An antibody Fv against a DUF1330 domain-containing protein

The starting design was an antibody Fv set against a largely helical face of a DUF1330 domain-containing protein from Alphaproteobacteria. All structures and binding effects described here were predicted by computation, and none was measured. Residues are numbered sequentially along each chain.

Target: MAAYVIFDAPPGGDLEAMKPYREKAWDTLVPYGGRPIVRTGDIEVREVRRDKSWTPTRLLIIEFPTLAAARAWHESPEYQALLPLRLNARGPDNMLIVGGVAD

Starting design: VH: EVQLLESGGGLVQPGGSLRLTCATSGFTFNNDVMSWVRQAPGKGLEWVSSYIQISGNTYYADSVKGRFTISRDNSKSTLSLHMNSLRAEDSALYFCAKYGWVVKSDTLKESWGQGTLVTVSS VL: DIQMTQSPSTLSASVGDRVTITCRASQSINIVLAWYQQKPGKAPKLLIYTASNLASGVPSRFSGSGSGTEFTLTISSLQPDDFATYYCQHWGVSPRTFGQGTKVEIK

Co-folded model of the target and the binder:
């Protein structure tokens, strides 16, 4: 059963500080079978809850073979070594790990 | 099925250079890794270098860093290893290997070639 | 750098025996460890990936376990085809270091 990492990741931040993360984060997905299936700024917001604000400008969806694989990737030493670079350069993004439907 | 065929091995003197080539055939995976792995006669396996398809990033074992360069030409379906400043300890059978995740499946595929022999001898 | 240490280096066993081979990483590698079988004059064959997943076409008597720094390959009932050399590998991004190997010989 596939799983998905959904990442609301606005552009910007300190581009030089982000460089090692930007260059290497994709590589950390490979042993876990992660592959990007959505990587877009072409987003149409059709509805927002009245008491919330949500204006996404860039979304990323990464498919994994299983929920366990997605969790293992996020907890991986290679990704965790890169994560502080993004957090320091840009701060946290909104990131979710979700299971897909069984079939 | 993915098939891999190495070539370019031979006898070379210390300090010399050699270029290995791995011809690939079969289906391309969207997120594959290609590697060179070597094995000296009677010895174990030693990872040499890898090329990550999705990023184009390259990685090297410390023993070859600065001397070897891995490259991939997708238009020719080849992986290359340029080896410079060769030493006796580089003598080995050099394998090309590829693994990837099949699109729309949770299936991993990994293939190895038969190897090409490099001998560094004065 | 990551070192991978296998034990034992050589193992003598009889057909039908339960065989266990261990691999220790010098630092945590999570679950990204692979096991290979190699016979003389042949390329290695992948047996196990991500510590416990059986590769396609590999007999179910092979199994893998472990995470972090300690990993085990088990052959539940050794068959004549299983006399070979076995390697573990750090299967992450880099370094993709192999263990020194374990030769399984007939007793």
């Amino acid at each position: 059963m596939a799983a998905y990492v959904i990442f609301d990741a606005p552009p910007g931040g300190d581009l030089e500080a982000m460089k090692p993360y930007r260059e290497k984060a994709w590589d950390t997905l490979v042993p876990y079978g992660g592959r990007p299936i959505v990587r877009t700024g072409d987003i149409e917001v059709r509805e927002v809850r009245r008491d919330k604000s949500w204006t996404p400008t860039r979304l990323l969806i990464i498919e994994f073979p299983t929920l366990a694989a997605a969790r293992a990737w996020h907890e991986s030493p290679e990704y965790q070594a890169l994560l502080p670079l993004r957090l320091n350069a840009r701060g946290p993004d909104n990131m979710l790990i979700v299971g897909g439907v069984a079939d | 099925e993915v098939q891999l065929l190495e070539s370019g091995g031979g006898l070379v003197q210390p300090g010399g250079s050699l270029r290995l080539t791995c011809a690939t055939s079969g289906f391309t995976f969207n997120n594959d890794v290609m590697s060179w792995v070597r094995q000296a006669p009677g010895k174990g396996l030693e990872w040499v270098s890898s090329y990550i398809q999705i990023s184009g990033n390259t990685y090297y074992a410390d023993s070859v860093k600065g001397r070897f360069t891995i490259s991939r030409d997708n238009s020719k379906s080849t992986l290359s290893l340029h080896m410079n400043s060769l030493r006796a300890e580089d003598s080995a059978l050099y394998f090309c290997a590829k693994y990837g995740w099949v699109v729309k499946s949770d299936t991993l595929k990994e293939s190895w070639g038969q190897g090409t022999l490099v001998t560094v001898s004065s | 750098d990551i070192q991978m240490t296998q034990s034992p280096s050589t193992l003598s066993a009889s057909v039908g025996d339960r065989v266990t081979i261990t691999c220790r990483a010098s630092q945590s590698i999570n679950i990204v460890l692979a096991w290979y079988q190699q016979k003389p004059g042949k390329a290695p064959k992948l047996l196990i990936y991500t510590a416990s997943n059986l590769a396609s076409g590999v007999p179910s008597r092979f199994s893998g376990s472990g995470s972090g720094t300690e990993f085990t390959l088990t052959i539940s009932s050794l068959q004549p085809d299983d006399f070979a050399t076995y390697y573990c590998q750090h299967w992450g991004v880099s370094p993709r270091t192999f263990g020194q190997g374990t030769k399984v010989e007939i007793k």

Heavy CDR-H2 surrounded target D27, with hydrogen bonds from S55, N57 and Y59. Further along that helical stretch, heavy Y99 and W101 met target V30, while light V32 and W91 lay against target P31. Light N30 and I31 reached target A72 in another helix. This design served as the first lead.

Our model estimated that light W91M, in CDR-L3, boosted binding. The tryptophan had rested on target P31, whereas the methionine only grazed it. Heavy W101 now packed against that proline, although heavy N31 lost its hydrogen bond to the target G34 backbone and heavy V33 left target V30. A slimmer, flexible side chain may have let the two chains settle more comfortably around P31. This candidate became the current lead.

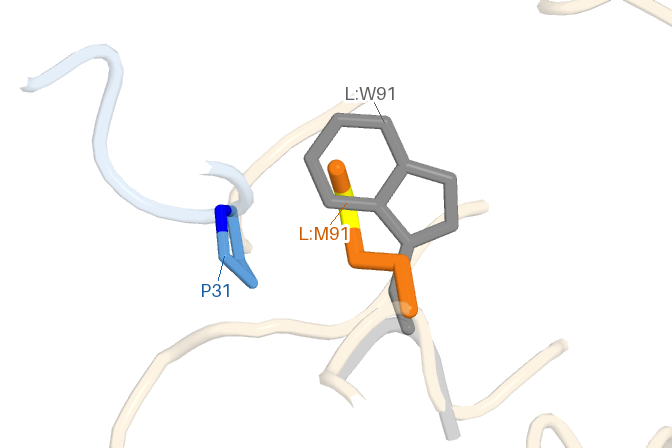
Light W91M beside target P31, with the old side chain in gray, the new one in orange and the target in blue. Throughout, dashed lines are the polar contacts of just the one model drawn; some don't hold up in repeat predictions, and the text doesn't count them.

Heavy I54W, when placed in the current lead, left predicted binding about where it was. The isoleucine in CDR-H2 had touched target W26 and P36. Tryptophan kept both, added target L29, V30 and R35, and formed a hydrogen bond to target D27, while light CDR-L3 gained contacts with target P31 and E78. The wider footprint brought no clear benefit, for reasons the contacts did not reveal, and isoleucine stayed.

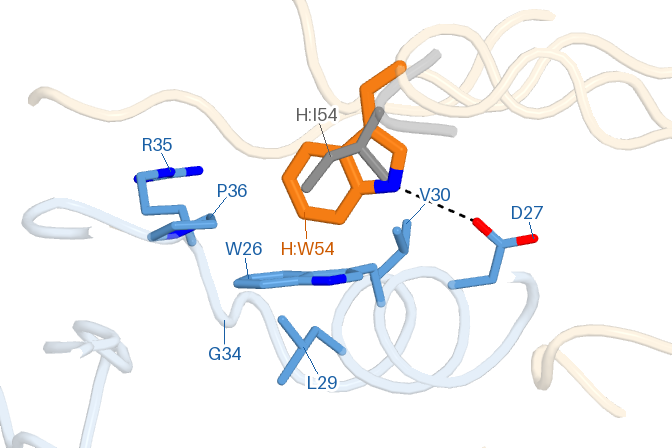
Heavy I54W among target W26, D27, L29, V30, R35 and P36.

With light I31L in CDR-L1, predicted affinity for the target fell. Isoleucine had packed against target Y32 and A72, but leucine made no lasting contact, and a new touch between light V93 and target P31 did not compensate. The two side chains are equal in size and similarly hydrophobic, so the fit probably depended on shape, with isoleucine branching closer to the backbone. The mutation was dropped.

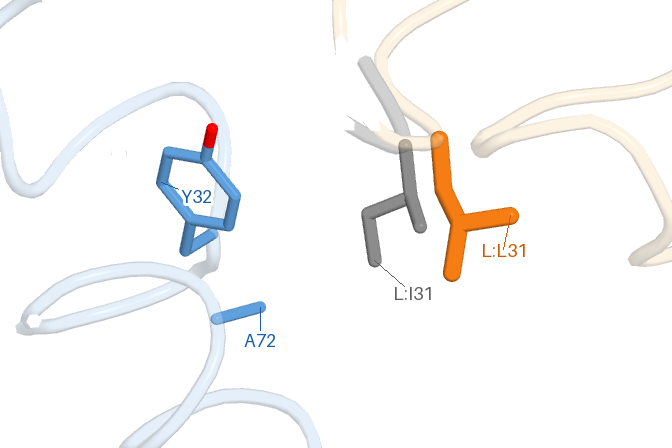
Light I31L near target Y32 and A72.

The model estimated that light V32P strengthened binding. Proline met the same target residues as valine, P31 and Y32, and light V93 gained a contact with target T28. Proline restricts the backbone and could have steadied CDR-L1, but the nearly unchanged contacts offered little evidence for any particular cause. The current lead now carried light W91M and V32P.

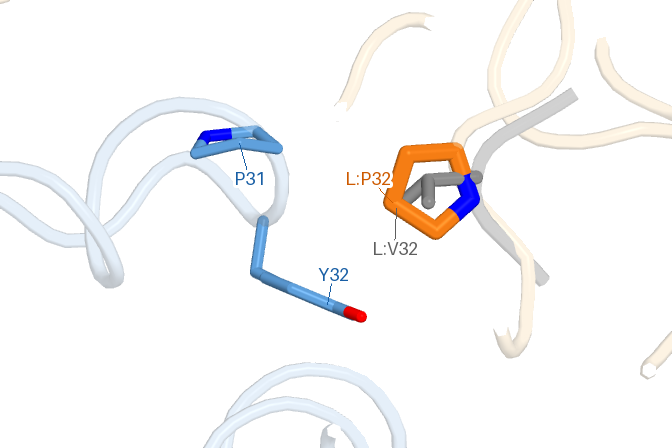
Light V32P against target P31 and Y32.

Placed in the current lead, heavy N57Y shifted predicted binding sharply for the worse. The asparagine had hydrogen-bonded to both target D27 and the backbone of target E23. With tyrosine, the complex could not be modelled reliably. A short amide can bridge closely spaced polar groups, and a long aromatic side chain probably could neither reproduce that geometry nor fit the space. Asparagine was retained.

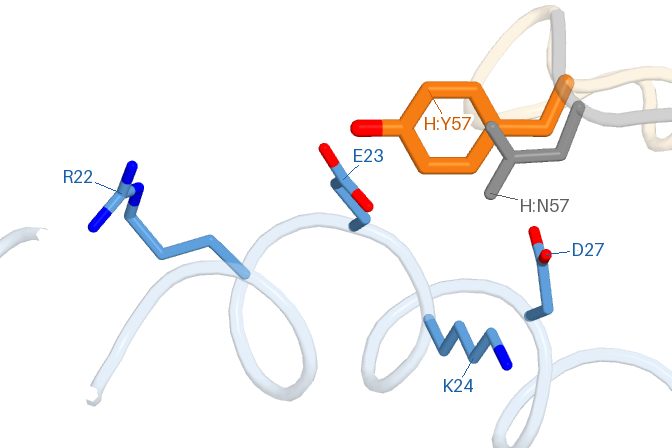
Heavy N57Y near target E23, K24 and D27.

When light T50D was put into CDR-L2, computed affinity declined. Threonine and aspartate each only brushed target P31, so no lost contact accounted for the result. One possible cost was bringing a charge, which prefers to stay hydrated, close to a nonpolar part of the target. The current lead was unchanged.

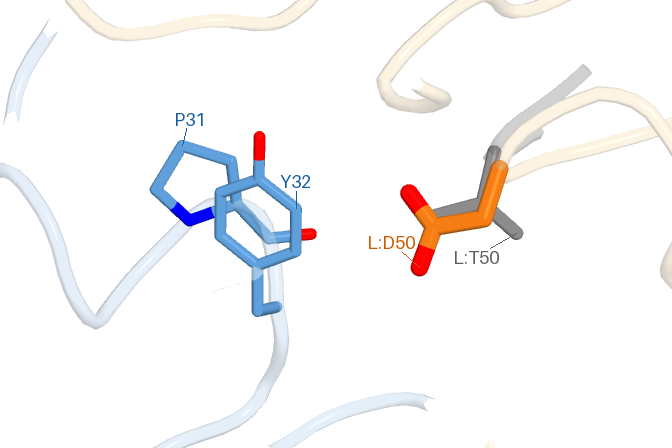
Light T50D near target P31 and Y32.

By the model's estimate, light I31R greatly diminished binding. In the current lead the isoleucine lay against target Y32, and the arginine candidate yielded no trustworthy arrangement of the complex. Taken with the leucine result, this suggested a site suited to a compact, beta-branched side chain, from which long, charged arginine was the greater departure. Isoleucine again remained.

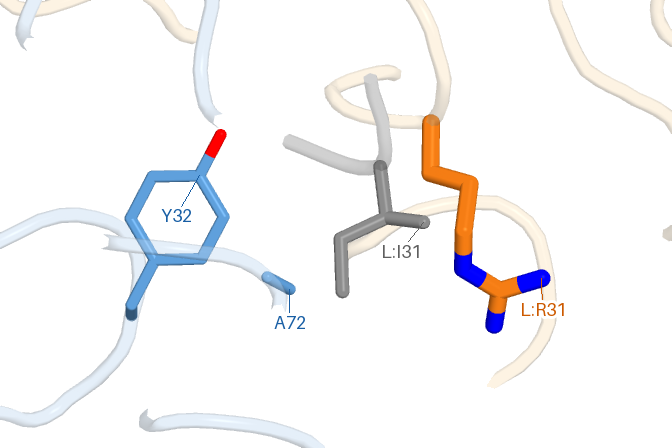
Light I31R laid onto the earlier design's pose, with target Y32 and A72.

Heavy Y59D, introduced into the current lead, moved predicted binding unfavorably. Tyrosine had both packed against target D27 and hydrogen-bonded to it, while aspartate held no steady contact with the target. The shorter side chain presumably lacked the reach, and it replaced a hydrogen-bond donor with a negative charge near another carboxylate. It was not adopted.

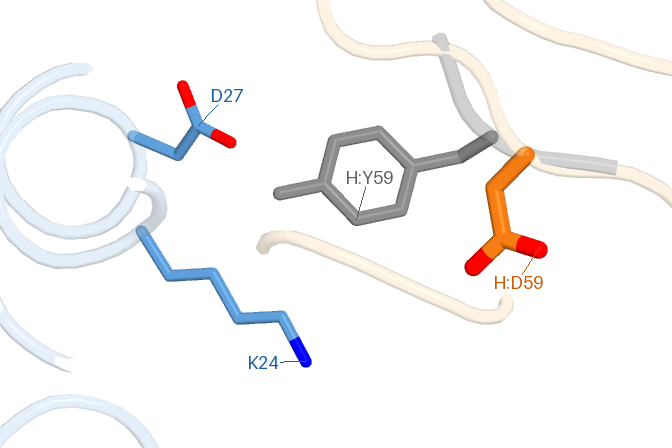
Heavy Y59D near target K24 and D27.

With heavy W101D in CDR-H3, predicted affinity dropped steeply. Tryptophan had covered target P31, Y32 and G33 and hydrogen-bonded to the backbone of target V30. Aspartate kept none of this, and light V93 also lost its backbone hydrogen bond to target E78, although heavy N31 regained its bond to target G34. The indole ring seemed well matched to the end of this helix, offering a broad nonpolar face and a hydrogen-bond donor together. Tryptophan was kept.

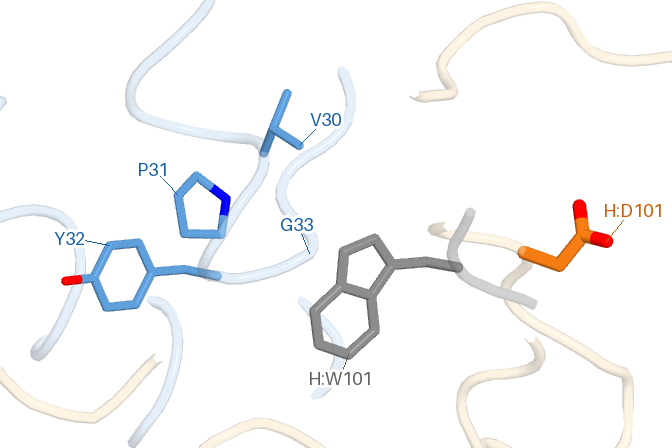
Heavy W101D beside target V30, P31, Y32 and G33.

Our model estimated that light G92L, in CDR-L3, severely weakened binding. The glycine had made only glancing contact with target P31 and E78, yet with leucine in its place no dependable binding pose emerged. There may have been no room for a large side chain, or the loop may have needed a backbone conformation that glycine adopts most easily. The candidate was set aside.

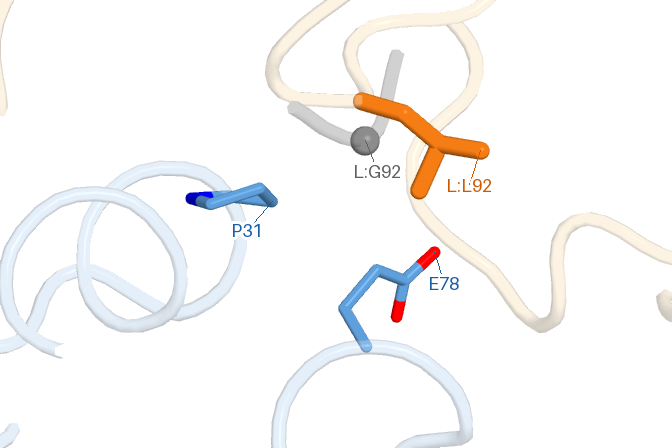
Light G92L near target P31 and E78.

Light G92E, when placed in the current lead, shifted predicted binding strongly against the design. Where glycine had skimmed target P31 and E78, glutamate also left the model unable to place the antibody with confidence. Repulsion from E78 could have contributed, but uncharged leucine had fared badly too, so crowding or backbone strain was the more economical explanation. Glycine stayed.

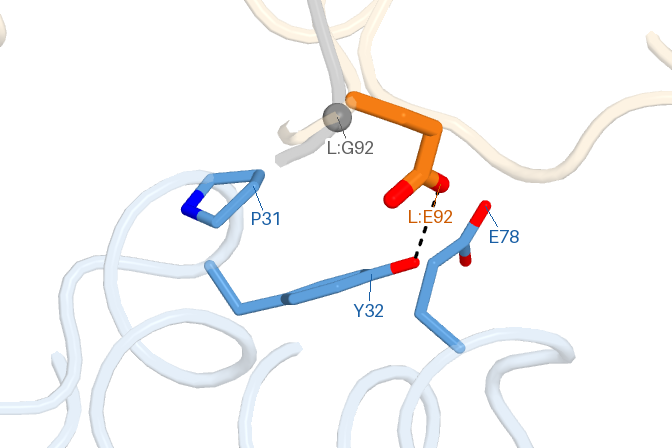
Light G92E near target P31, Y32 and E78.

When heavy S105E was put into CDR-H3, computed affinity fell a long way. Serine had been at the fringe of the interface, only just reaching target P65, and the glutamate candidate had no well-defined pose. So faint a contact did not explain the loss, though the added length or charge might have disturbed the loop that also carried heavy W101. Serine remained in the current lead.

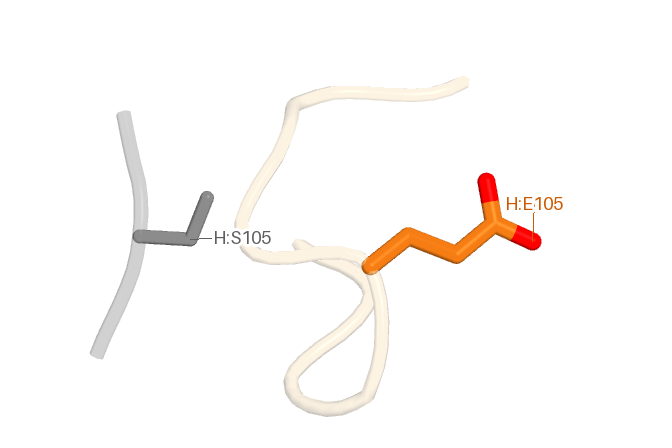
Heavy S105E laid onto the earlier design's pose, with no target residue close enough to be drawn.

The model estimated that heavy D106W made little difference to binding. In the current lead, aspartate scarcely reached target P65, whereas tryptophan spread across target R35, E63, F64 and P65. Any benefit from the extra packing may have been offset by the cost of covering charged target residues. As at heavy position 54, more contact did not translate into a better prediction, and the mutation was not carried forward.

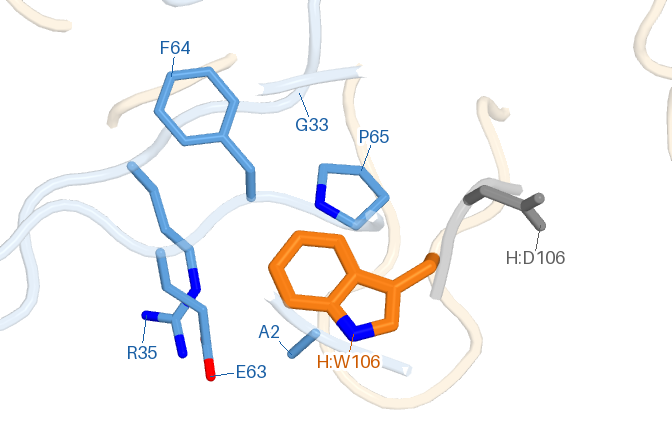
Heavy D106W among target R35, E63, F64 and P65.

In the current lead, heavy I52Y shifted predicted binding favorably. Isoleucine had packed against target D27 alone. Tyrosine kept that contact and extended to target V30, about one helical turn away, while heavy I54 also gained V30 and light V93 gained target P31. The ring probably filled space along the helix and helped enclose the nonpolar valine. This candidate became the current lead, with heavy I52Y joining the two light-chain mutations.

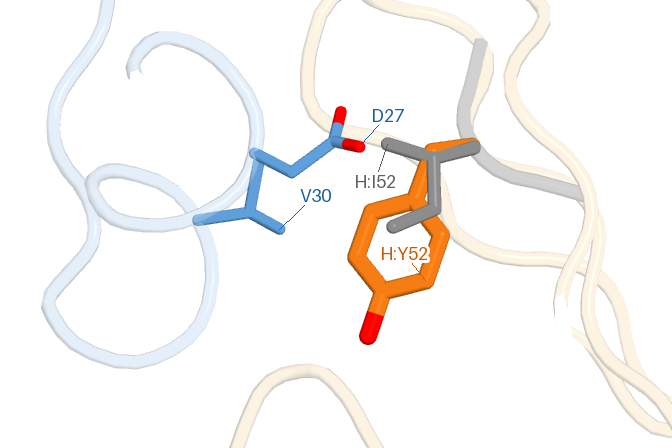
Heavy I52Y against target D27 and V30.

With light P32V, which restored the starting residue, predicted affinity roughly held. Valine, like proline, packed against target P31 and Y32. Light I31 regained target A72, but light N30 lost its hydrogen bond to target Y32, light V93 left target P31, and heavy K104 left target E63. Proline's earlier advantage was therefore either dependent on a background without heavy Y52 or less secure than it had appeared. The current lead kept proline.

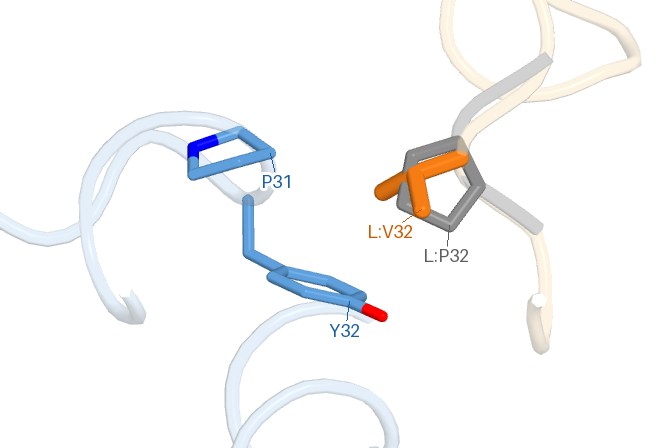
Light P32V against target P31 and Y32.

The best design overall carried heavy I52Y with light V32P and W91M. Its predicted binding was far better than that of the starting design, and its interface was modelled with confidence.

Final design: VH: EVQLLESGGGLVQPGGSLRLTCATSGFTFNNDVMSWVRQAPGKGLEWVSSYYQISGNTYYADSVKGRFTISRDNSKSTLSLHMNSLRAEDSALYFCAKYGWVVKSDTLKESWGQGTLVTVSS VL: DIQMTQSPSTLSASVGDRVTITCRASQSINIPLAWYQQKPGKAPKLLIYTASNLASGVPSRFSGSGSGTEFTLTISSLQPDDFATYYCQHMGVSPRTFGQGTKVEIK

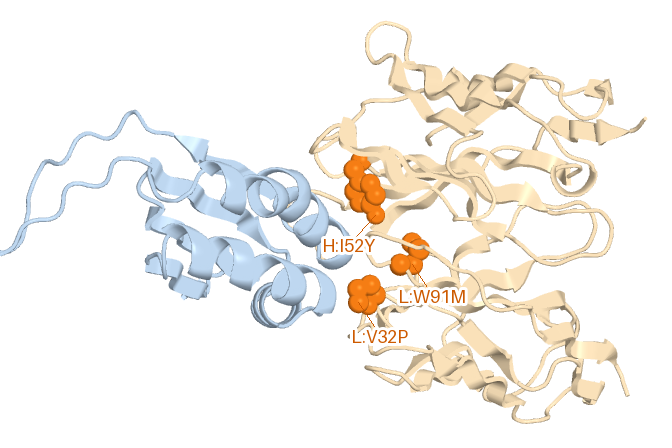
The whole final complex, with the target in pale blue, the binder in pale orange and the side chains that differ from the start as orange spheres.

For this target, the predictions favored a binder that satisfied the carboxylate of target D27 while covering the nonpolar surface of target V30, P31 and Y32. Around D27, that meant neutral hydrogen-bond donors of suitable reach: heavy N57 and Y59, accompanied by heavy S55, which was not varied. The nonpolar surface was best served by tyrosine at heavy 52, tryptophan at heavy 101 and beta-branched isoleucine at light 31. Light 32 accepted either compact proline or valine, light 91 did better with methionine than with tryptophan, and light 92 favored glycine over both replacements tried.

The predictions disfavored bulk at heavy 57 and light 92, and even a change of branching at light 31. They also went against every charged residue introduced, at heavy 59, 101 and 105 and at light 31, 50 and 92, although charge was never separated from size and shape. Tryptophan at heavy 54 or 106 enlarged the interface without a clear predicted gain, suggesting that a close fit along the helix from target D27 to Y32 mattered more than the amount of surface covered.